The target is a DUF5666 domain-containing protein from Propionivibrio.

Target sequence: MRSLLLNALCATVFAFSATTALAADVKMVGVVEKIQLAPDGKSAKATLKDNKSGNSVVLSIGDDETLDKFKDKRIQVGDEIRARFDDAGGNNQSKSFRKTAGC

Starting nanobody, numbered sequentially like the target: QVQLVESGGGLVQPGGSLRLSCAASGIIFSLNTAGWYRQAPGKQRELVARSTSDGAAGYADSVKGRFTISRDNDKSTVYLQMNSLKPEDTAVYYCNISELEPDGYLEPLSWGQGTQVTVSS

The two are predicted to dock like this:
């Protein structure tokens, strides 16, 4: 069975409550540890190691601009990223995902 | 140097209560947003509760009505009162202090090392 539509976490997504709590997005700067591009190329997970804390954070990527940069290696493992994301609901949905200027 | 120390974790039975504390030093605590996050085994860290500097509080749906965030600015401490604990609340709990930047985004300043909460029968 290759169609597992009910296995999608739609119920957990529909249980979002963070939009009623506090309307704030989080910034971080971190180094890309891992990029997991979906087979259809329409989404990705990017793992960043936070420069301040050293903790790894997994961000959900869905914008075409960032996905294209993954596909053509303009962004790759080892790059330093300034990211902005919504940390409510446990998905860390990316709002901005930009390579820093470096030195 | 900002330092955060969590305490109050432990092993409790379902339906029990714990109060977590996070003592901050090296910052003007009253001007910052405090948050509690948790990370269960095999999951990424998730927001549980947030308290803004002006006293507003927000909660994840999974903990609304059971958990209460509070702060004591005189002691530079943020608390998480956890009541009616369930096995799914088992996680390492982290406190976080963040500054609200003029562009409306939170800038994390510091994280604690975490305190383990285990809820098992």
């Amino acid at each position: 069975m290759r169609s597992l539509l009910l296995n999608a976490l739609c119920a957990t997504v529909f249980a979002f409550s963070a939009t009623t709590a506090l309307a704030a997005d989080v910034k971080m700067v971190g180094v890309v540890e891992k990029i997991q591009l979906a087979p259809d190329g329409k989404s990705a997970k990017a793992t960043l190691k936070d420069n301040k804390s050293g903790n790894s954070v997994v961000l959900s990527i869905g914008d075409d601009e960032t996905l294209d940069k993954f596909k053509d290696k303009r962004i790759q493992v080892g790059d330093e990223i300034r990211a902005r994301f919504d940390d409510a609901g446990g998905n860390n949905q990316s709002k901005s995902f930009r390579k820093t200027a470096g030195c | 140097q900002v330092q955060l120390v969590e305490s109050g974790g432990g092993l409790v039975q379902p339906g029990g209560s714990l109060r977590l504390s996070c003592a901050a030093s090296g910052i003007i605590f009253s001007l910052n947003t405090a948050g509690w996050y948790r990370q269960a085994p095999g999951k990424q860290r998730e927001l549980v509760a947030r308290s803004t500097s002006d006293g507003a509080a927000g909660y994840a749906d999974s903990v609304k009505g059971r958990f209460t965030i509070s702060r004591d600015n005189d002691k530079s401490t943020v608390y998480l009162q956890m009541n009616s604990l369930k096995p799914e609340d088992t996680a390492v709990y982290y406190c976080n202090i963040s500054e609200l930047e003029p562009d409306g985004y939170l800038e994390p300043l510091s994280w604690g090392q975490g305190t383990q909460v285990t809820v098992s029968s």

All structures here are computed, so every effect on binding is a prediction rather than a measurement.

## Variant 1: Arg50

With glycine in place of Arg50 in the binder's CDR2, predicted affinity is lower. Neither design docks convincingly, so contacts cannot explain the difference. The starting design remains the reference, the best design so far.

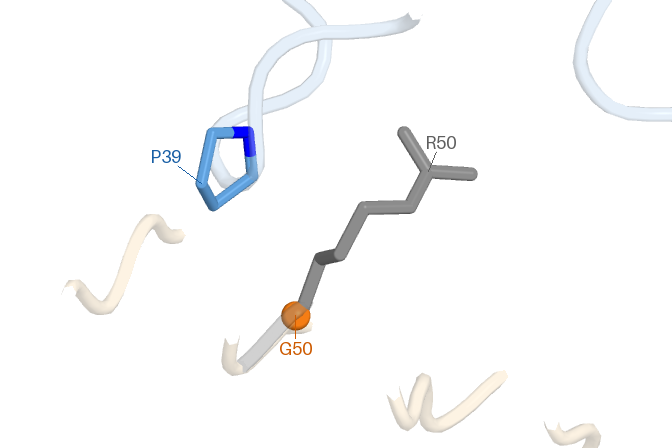
Glycine (orange) in place of Arg50 (gray, overlaid on the variant's pose), with target Pro39 (blue). The close-ups each come from a single predicted structure, whose polar contacts are dashed; a bond that most other predictions lack is treated as absent in the text.

## Variant 2: Leu106

With arginine in place of Leu106 in CDR3, the modeled interface binds worse. A charge replaces a hydrophobic side chain, but both poses are too uncertain to reveal a cause.

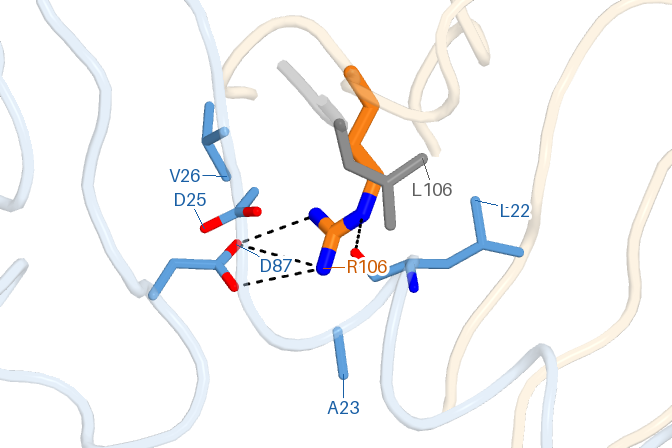
Arginine in place of Leu106, overlaid near target Leu22, Asp25, Val26 and Asp87.

## Variant 3: Glu107

Valine in place of Glu107 in CDR3 is predicted to bind far more tightly. A well-defined complex appears, with valine against target Lys27 and Lys52. It probably suits the hydrocarbon stems of these lysines, and its branched shape favors an extended backbone. This variant becomes the reference.

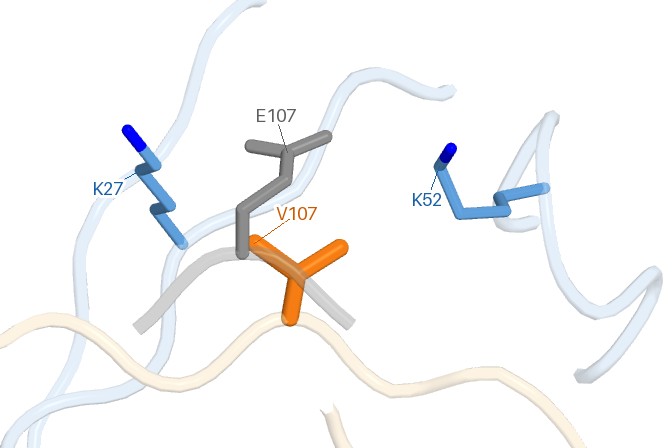
Valine in place of Glu107, with target Lys27 and Lys52.

## Variant 4: Tyr105

With lysine in place of Tyr105 in CDR3, computed binding falls far short of the reference. The tyrosine rests against target Asp25, Lys27 and Arg84, whereas the variant has no reliable pose. Two of those neighbors are positive and may repel the lysine.

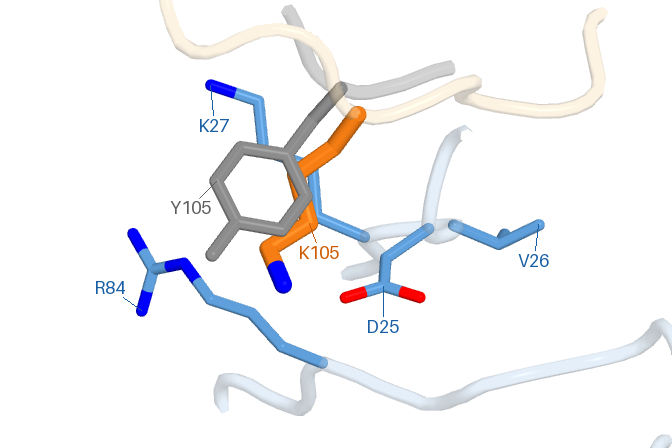
Lysine in place of Tyr105, overlaid on the reference pose near target Asp25, Lys27 and Arg84.

## Variant 5: Leu109

The binder carrying phenylalanine in place of Leu109 in CDR3 shows a large loss of predicted affinity. Leucine only grazes target Lys52 and Ser53. The ring presses against Lys52, but binder Arg50 and Thr52 lose their contacts with target Ala21, suggesting that the added bulk shifts the binder.

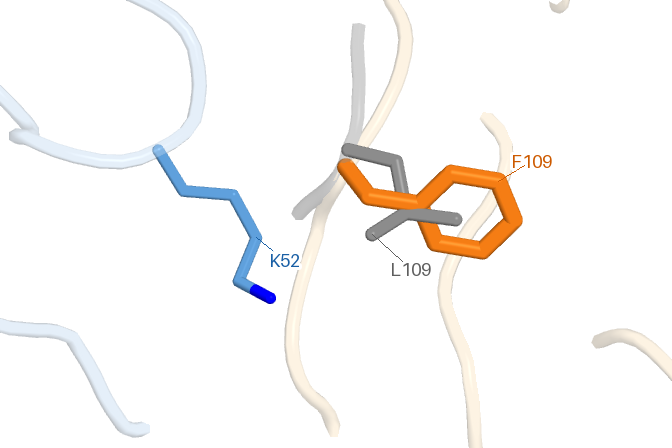
Phenylalanine in place of Leu109, with target Lys52.

## Variant 6: Ala56

The variant with proline in place of Ala56 in CDR2 is expected to bind about as tightly as the reference. Alanine brushes target Ala18 and Ala21, and proline only Ala21. Binder Glu101 gains contact with target Lys27 without evident benefit, and the reference stands.

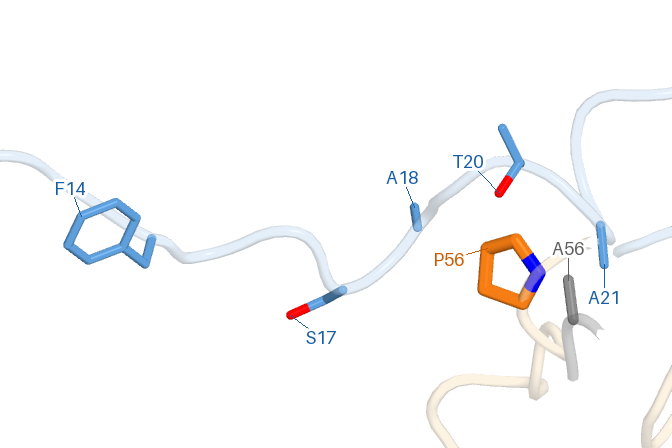
Proline in place of Ala56, near target Ala18, Thr20 and Ala21.

## Variant 7: Ala57

With glutamine in place of Ala57 in CDR2, predicted affinity is about the same. Neither residue touches the target consistently, which probably explains the tolerance. The mutation is not kept.

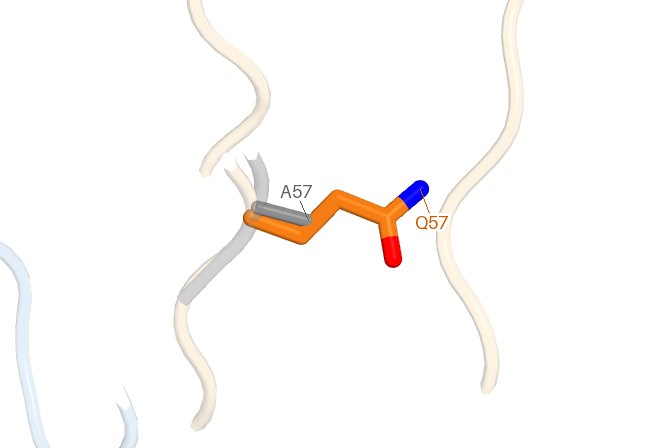
Glutamine in place of Ala57, with no target residue close enough to draw.

## Variant 8: Leu106

With glutamate in place of Leu106, the modeled interface binds far worse. Leucine lies against target Ala24, and its backbone hydrogen-bonds to the backbones of target Asp25 and Lys27, much as paired strands do. The variant loses its defined pose, perhaps because this snug site accommodates a charge poorly.

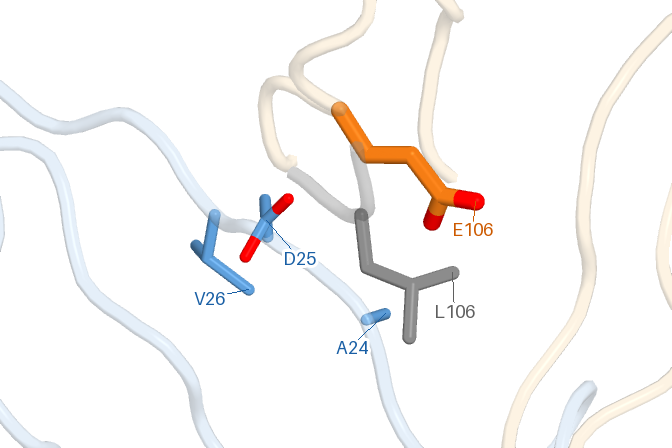
Glutamate in place of Leu106, with target Ala24, Asp25 and Val26.

## Variant 9: Tyr105

Methionine in place of Tyr105 is predicted to bind more tightly. It keeps contact with target Lys27 and Arg84, while binder Glu101 gains contact with Lys27. A flexible, uncharged chain may fit these long side chains better than a ring, without lysine's repulsion. This variant, which retains Val107, becomes the reference.

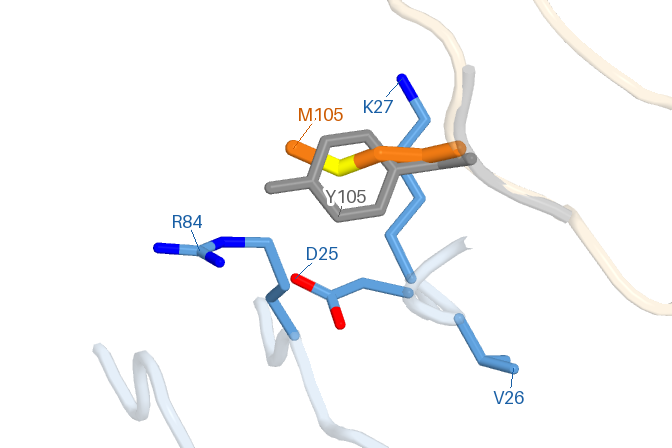
Methionine in place of Tyr105, near target Asp25, Lys27 and Arg84.

## Variant 10: Ala56

With serine in place of Ala56, computed binding matches the reference. A faint contact with target Ala21 disappears. As with proline, the result suggests a peripheral position, and alanine stays.

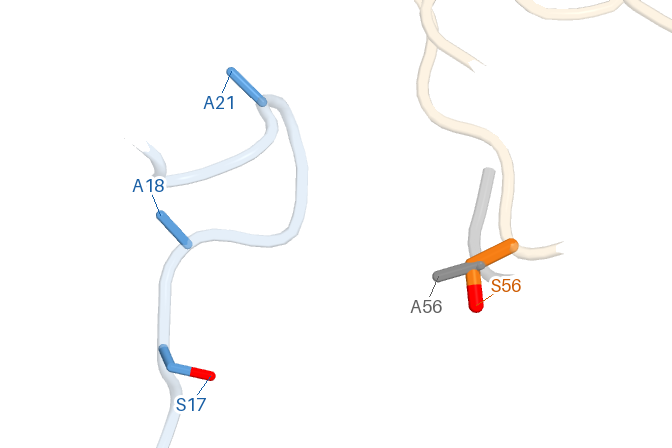
Serine in place of Ala56, near target Ser17, Ala18 and Ala21.

## Variant 11: Leu106

The binder carrying proline in place of Leu106 shows a large loss of predicted affinity. Leucine now touches target Ala24 and Val26 while pairing with the backbone of Asp25 and Lys27. Proline has no amide hydrogen to donate and bends the chain, which may explain why no dependable pose remains.

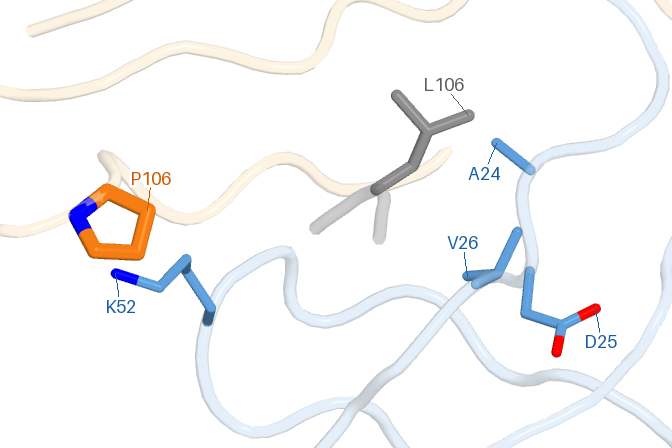
Proline in place of Leu106, overlaid on the reference pose near target Ala24, Asp25 and Val26.

## Variant 12: Arg50

The variant with alanine in place of Arg50 is expected to bind far less tightly than the reference. Arginine forms a salt bridge with target Asp87 and a hydrogen bond to the backbone of target Ala21. A methyl group can supply neither, and the docking becomes uncertain.

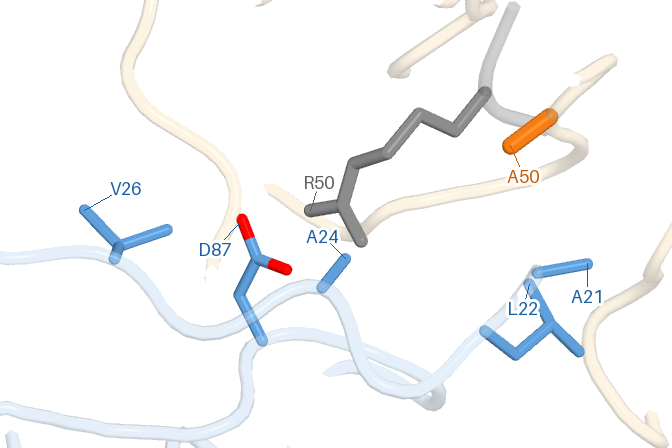
Alanine in place of Arg50, near target Ala21, Leu22 and Asp87.

## Variant 13: Val107

With glutamine in place of Val107, predicted affinity is much lower. Contact with target Lys52 survives, but contact with Lys27 is lost. Glutamine resembles the original glutamate in shape, so the position appears to prefer a compact nonpolar residue to a longer polar one, charged or not.

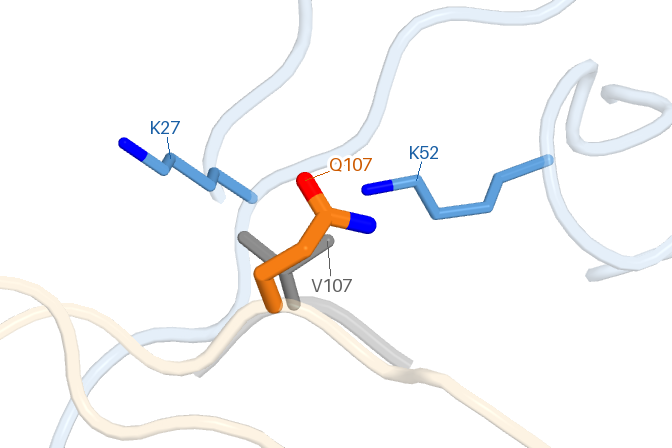
Glutamine in place of Val107, with target Lys27 and Lys52.

## Variant 14: Asp103

With glutamate in place of Asp103 in CDR3, the modeled interface binds far worse. Aspartate forms a salt bridge with target Lys27, whereas glutamate finds no lasting partner. Binder Arg50 gains a hydrogen bond to the backbone of target Leu22, evidently without compensating. Although the charge is conserved, one extra methylene seems to misplace it.

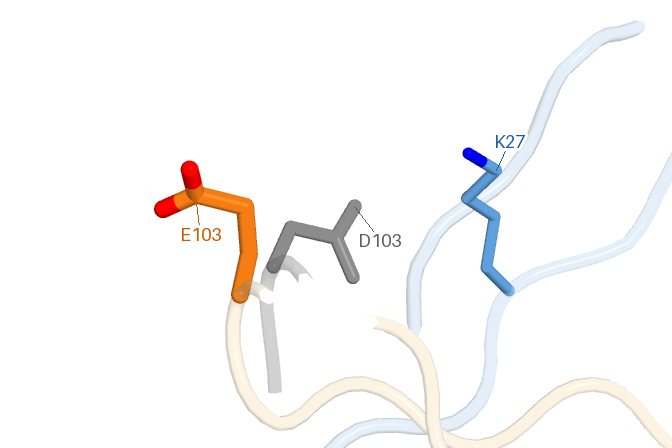
Glutamate in place of Asp103, with target Lys27.

## Variant 15: Leu106

Aspartate in place of Leu106 is predicted to bind far more weakly. The pose becomes unreliable, leaving no assurance of either the packing on target Ala24 and Val26 or the backbone pairing. Arginine, glutamate and proline also fare poorly here, suggesting a need for a hydrophobic side chain on a backbone free to pair.

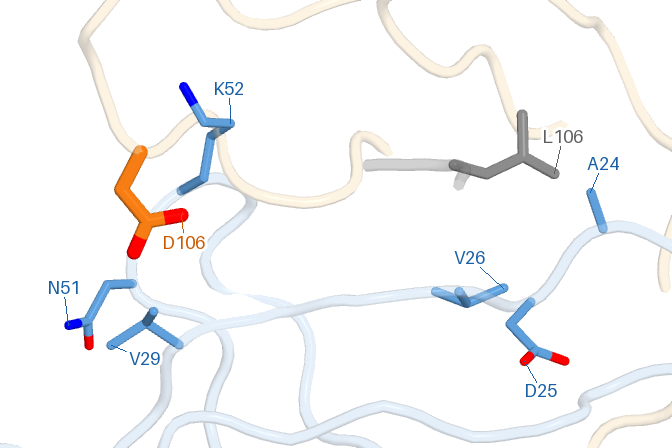
Aspartate in place of Leu106, overlaid on the reference pose near target Ala24, Asp25 and Val26.

## Variant 16: Pro108

With phenylalanine in place of Pro108 in CDR3, computed binding outperforms the reference. Proline touches only target Val26, whereas phenylalanine also reaches Met28, Val57 and Phe85. Covering this hydrophobic patch on the target's strands probably outweighs the loss of a hydrogen bond between binder Arg45 and target Asn55. This variant becomes the reference.

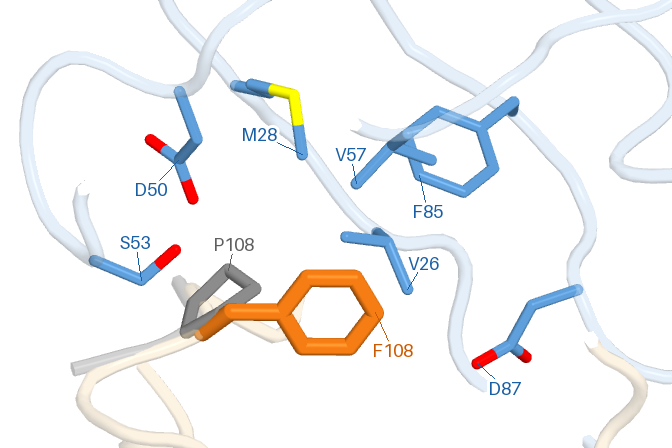
Phenylalanine in place of Pro108, with target Val26, Met28, Val57 and Phe85.

## Variant 17: Arg50

The binder carrying proline in place of Arg50 shows a large loss of predicted affinity and no settled pose. Arginine packs against target Ala21, hydrogen-bonds to its backbone and pairs with target Asp87. Like glycine and alanine, proline lacks the reach and charge that this site appears to require.

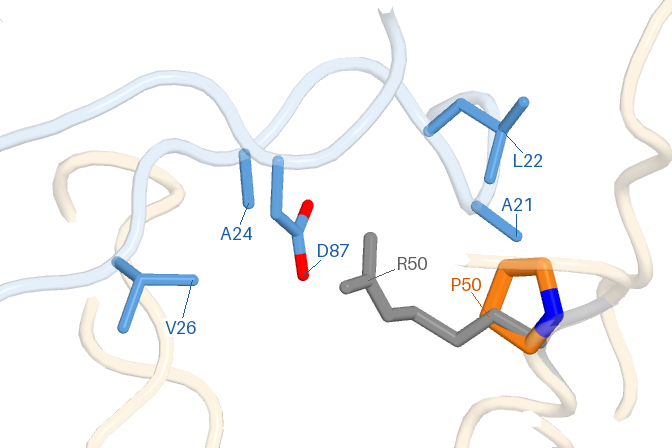
Proline in place of Arg50, overlaid on the reference pose near target Ala21, Leu22 and Asp87.

## Variant 18: Leu109

The variant with isoleucine in place of Leu109 is expected to bind about as tightly as the reference. Both isomers lie against target Lys52. Given the phenylalanine result, size seems to matter more here than branching. Leucine stays.

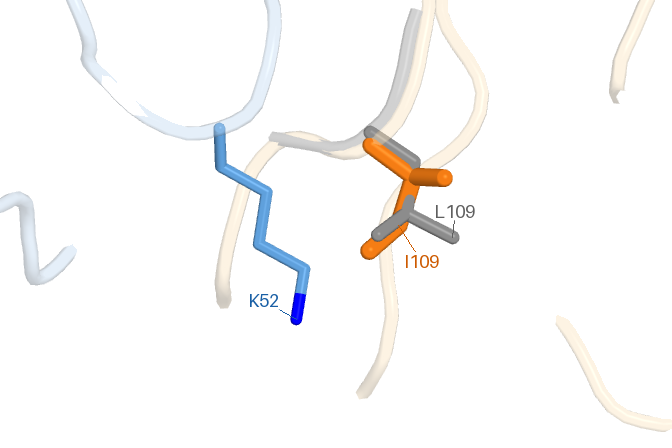
Isoleucine in place of Leu109, with target Lys52.

## What the target favors

The best design is variant 16, which carries Met105, Val107 and Phe108. It has a confidently modeled interface and is predicted to bind far better than the starting nanobody.

Final sequence: QVQLVESGGGLVQPGGSLRLSCAASGIIFSLNTAGWYRQAPGKQRELVARSTSDGAAGYADSVKGRFTISRDNDKSTVYLQMNSLKPEDTAVYYCNISELEPDGMLVFLSWGQGTQVTVSS

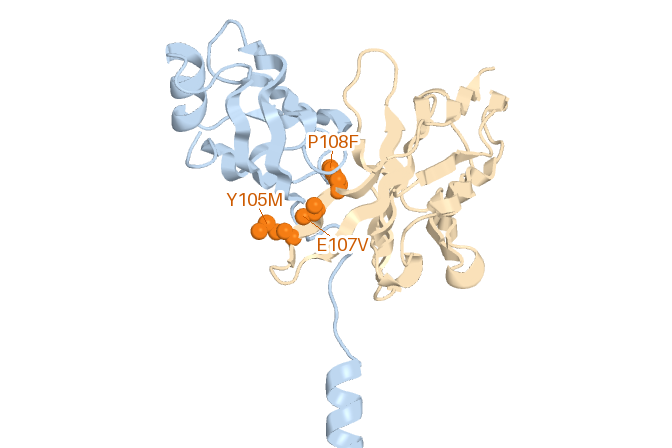
The final complex, with the target pale blue, the binder pale orange and the mutated side chains as orange spheres.

The predictions favor a nonpolar CDR3 segment laid along target residues 24 to 28. Binder Leu106 provides backbone pairing and hydrophobic packing, and the aromatic ring at 108 covers target Val26, Met28, Val57 and Phe85. Beside the target's basic residues, the models prefer flexible, uncharged methionine at 105, compact valine at 107, and leucine or isoleucine at 109.

Charges help where they meet a partner at the right distance: binder Arg50 with target Asp87, and binder Asp103 with target Lys27. Binder Glu101 also forms a salt bridge with Lys27, and framework residues add contacts, including Tyr37 and Leu47 with target Asp87, although these binder positions are untested. Binder positions 56 and 57 appear to contribute little.

The predictions argue against a short residue at binder position 50, a longer acid at 103, lysine at 105, a charge or proline at 106, a long polar chain at 107 and a bulky ring at 109.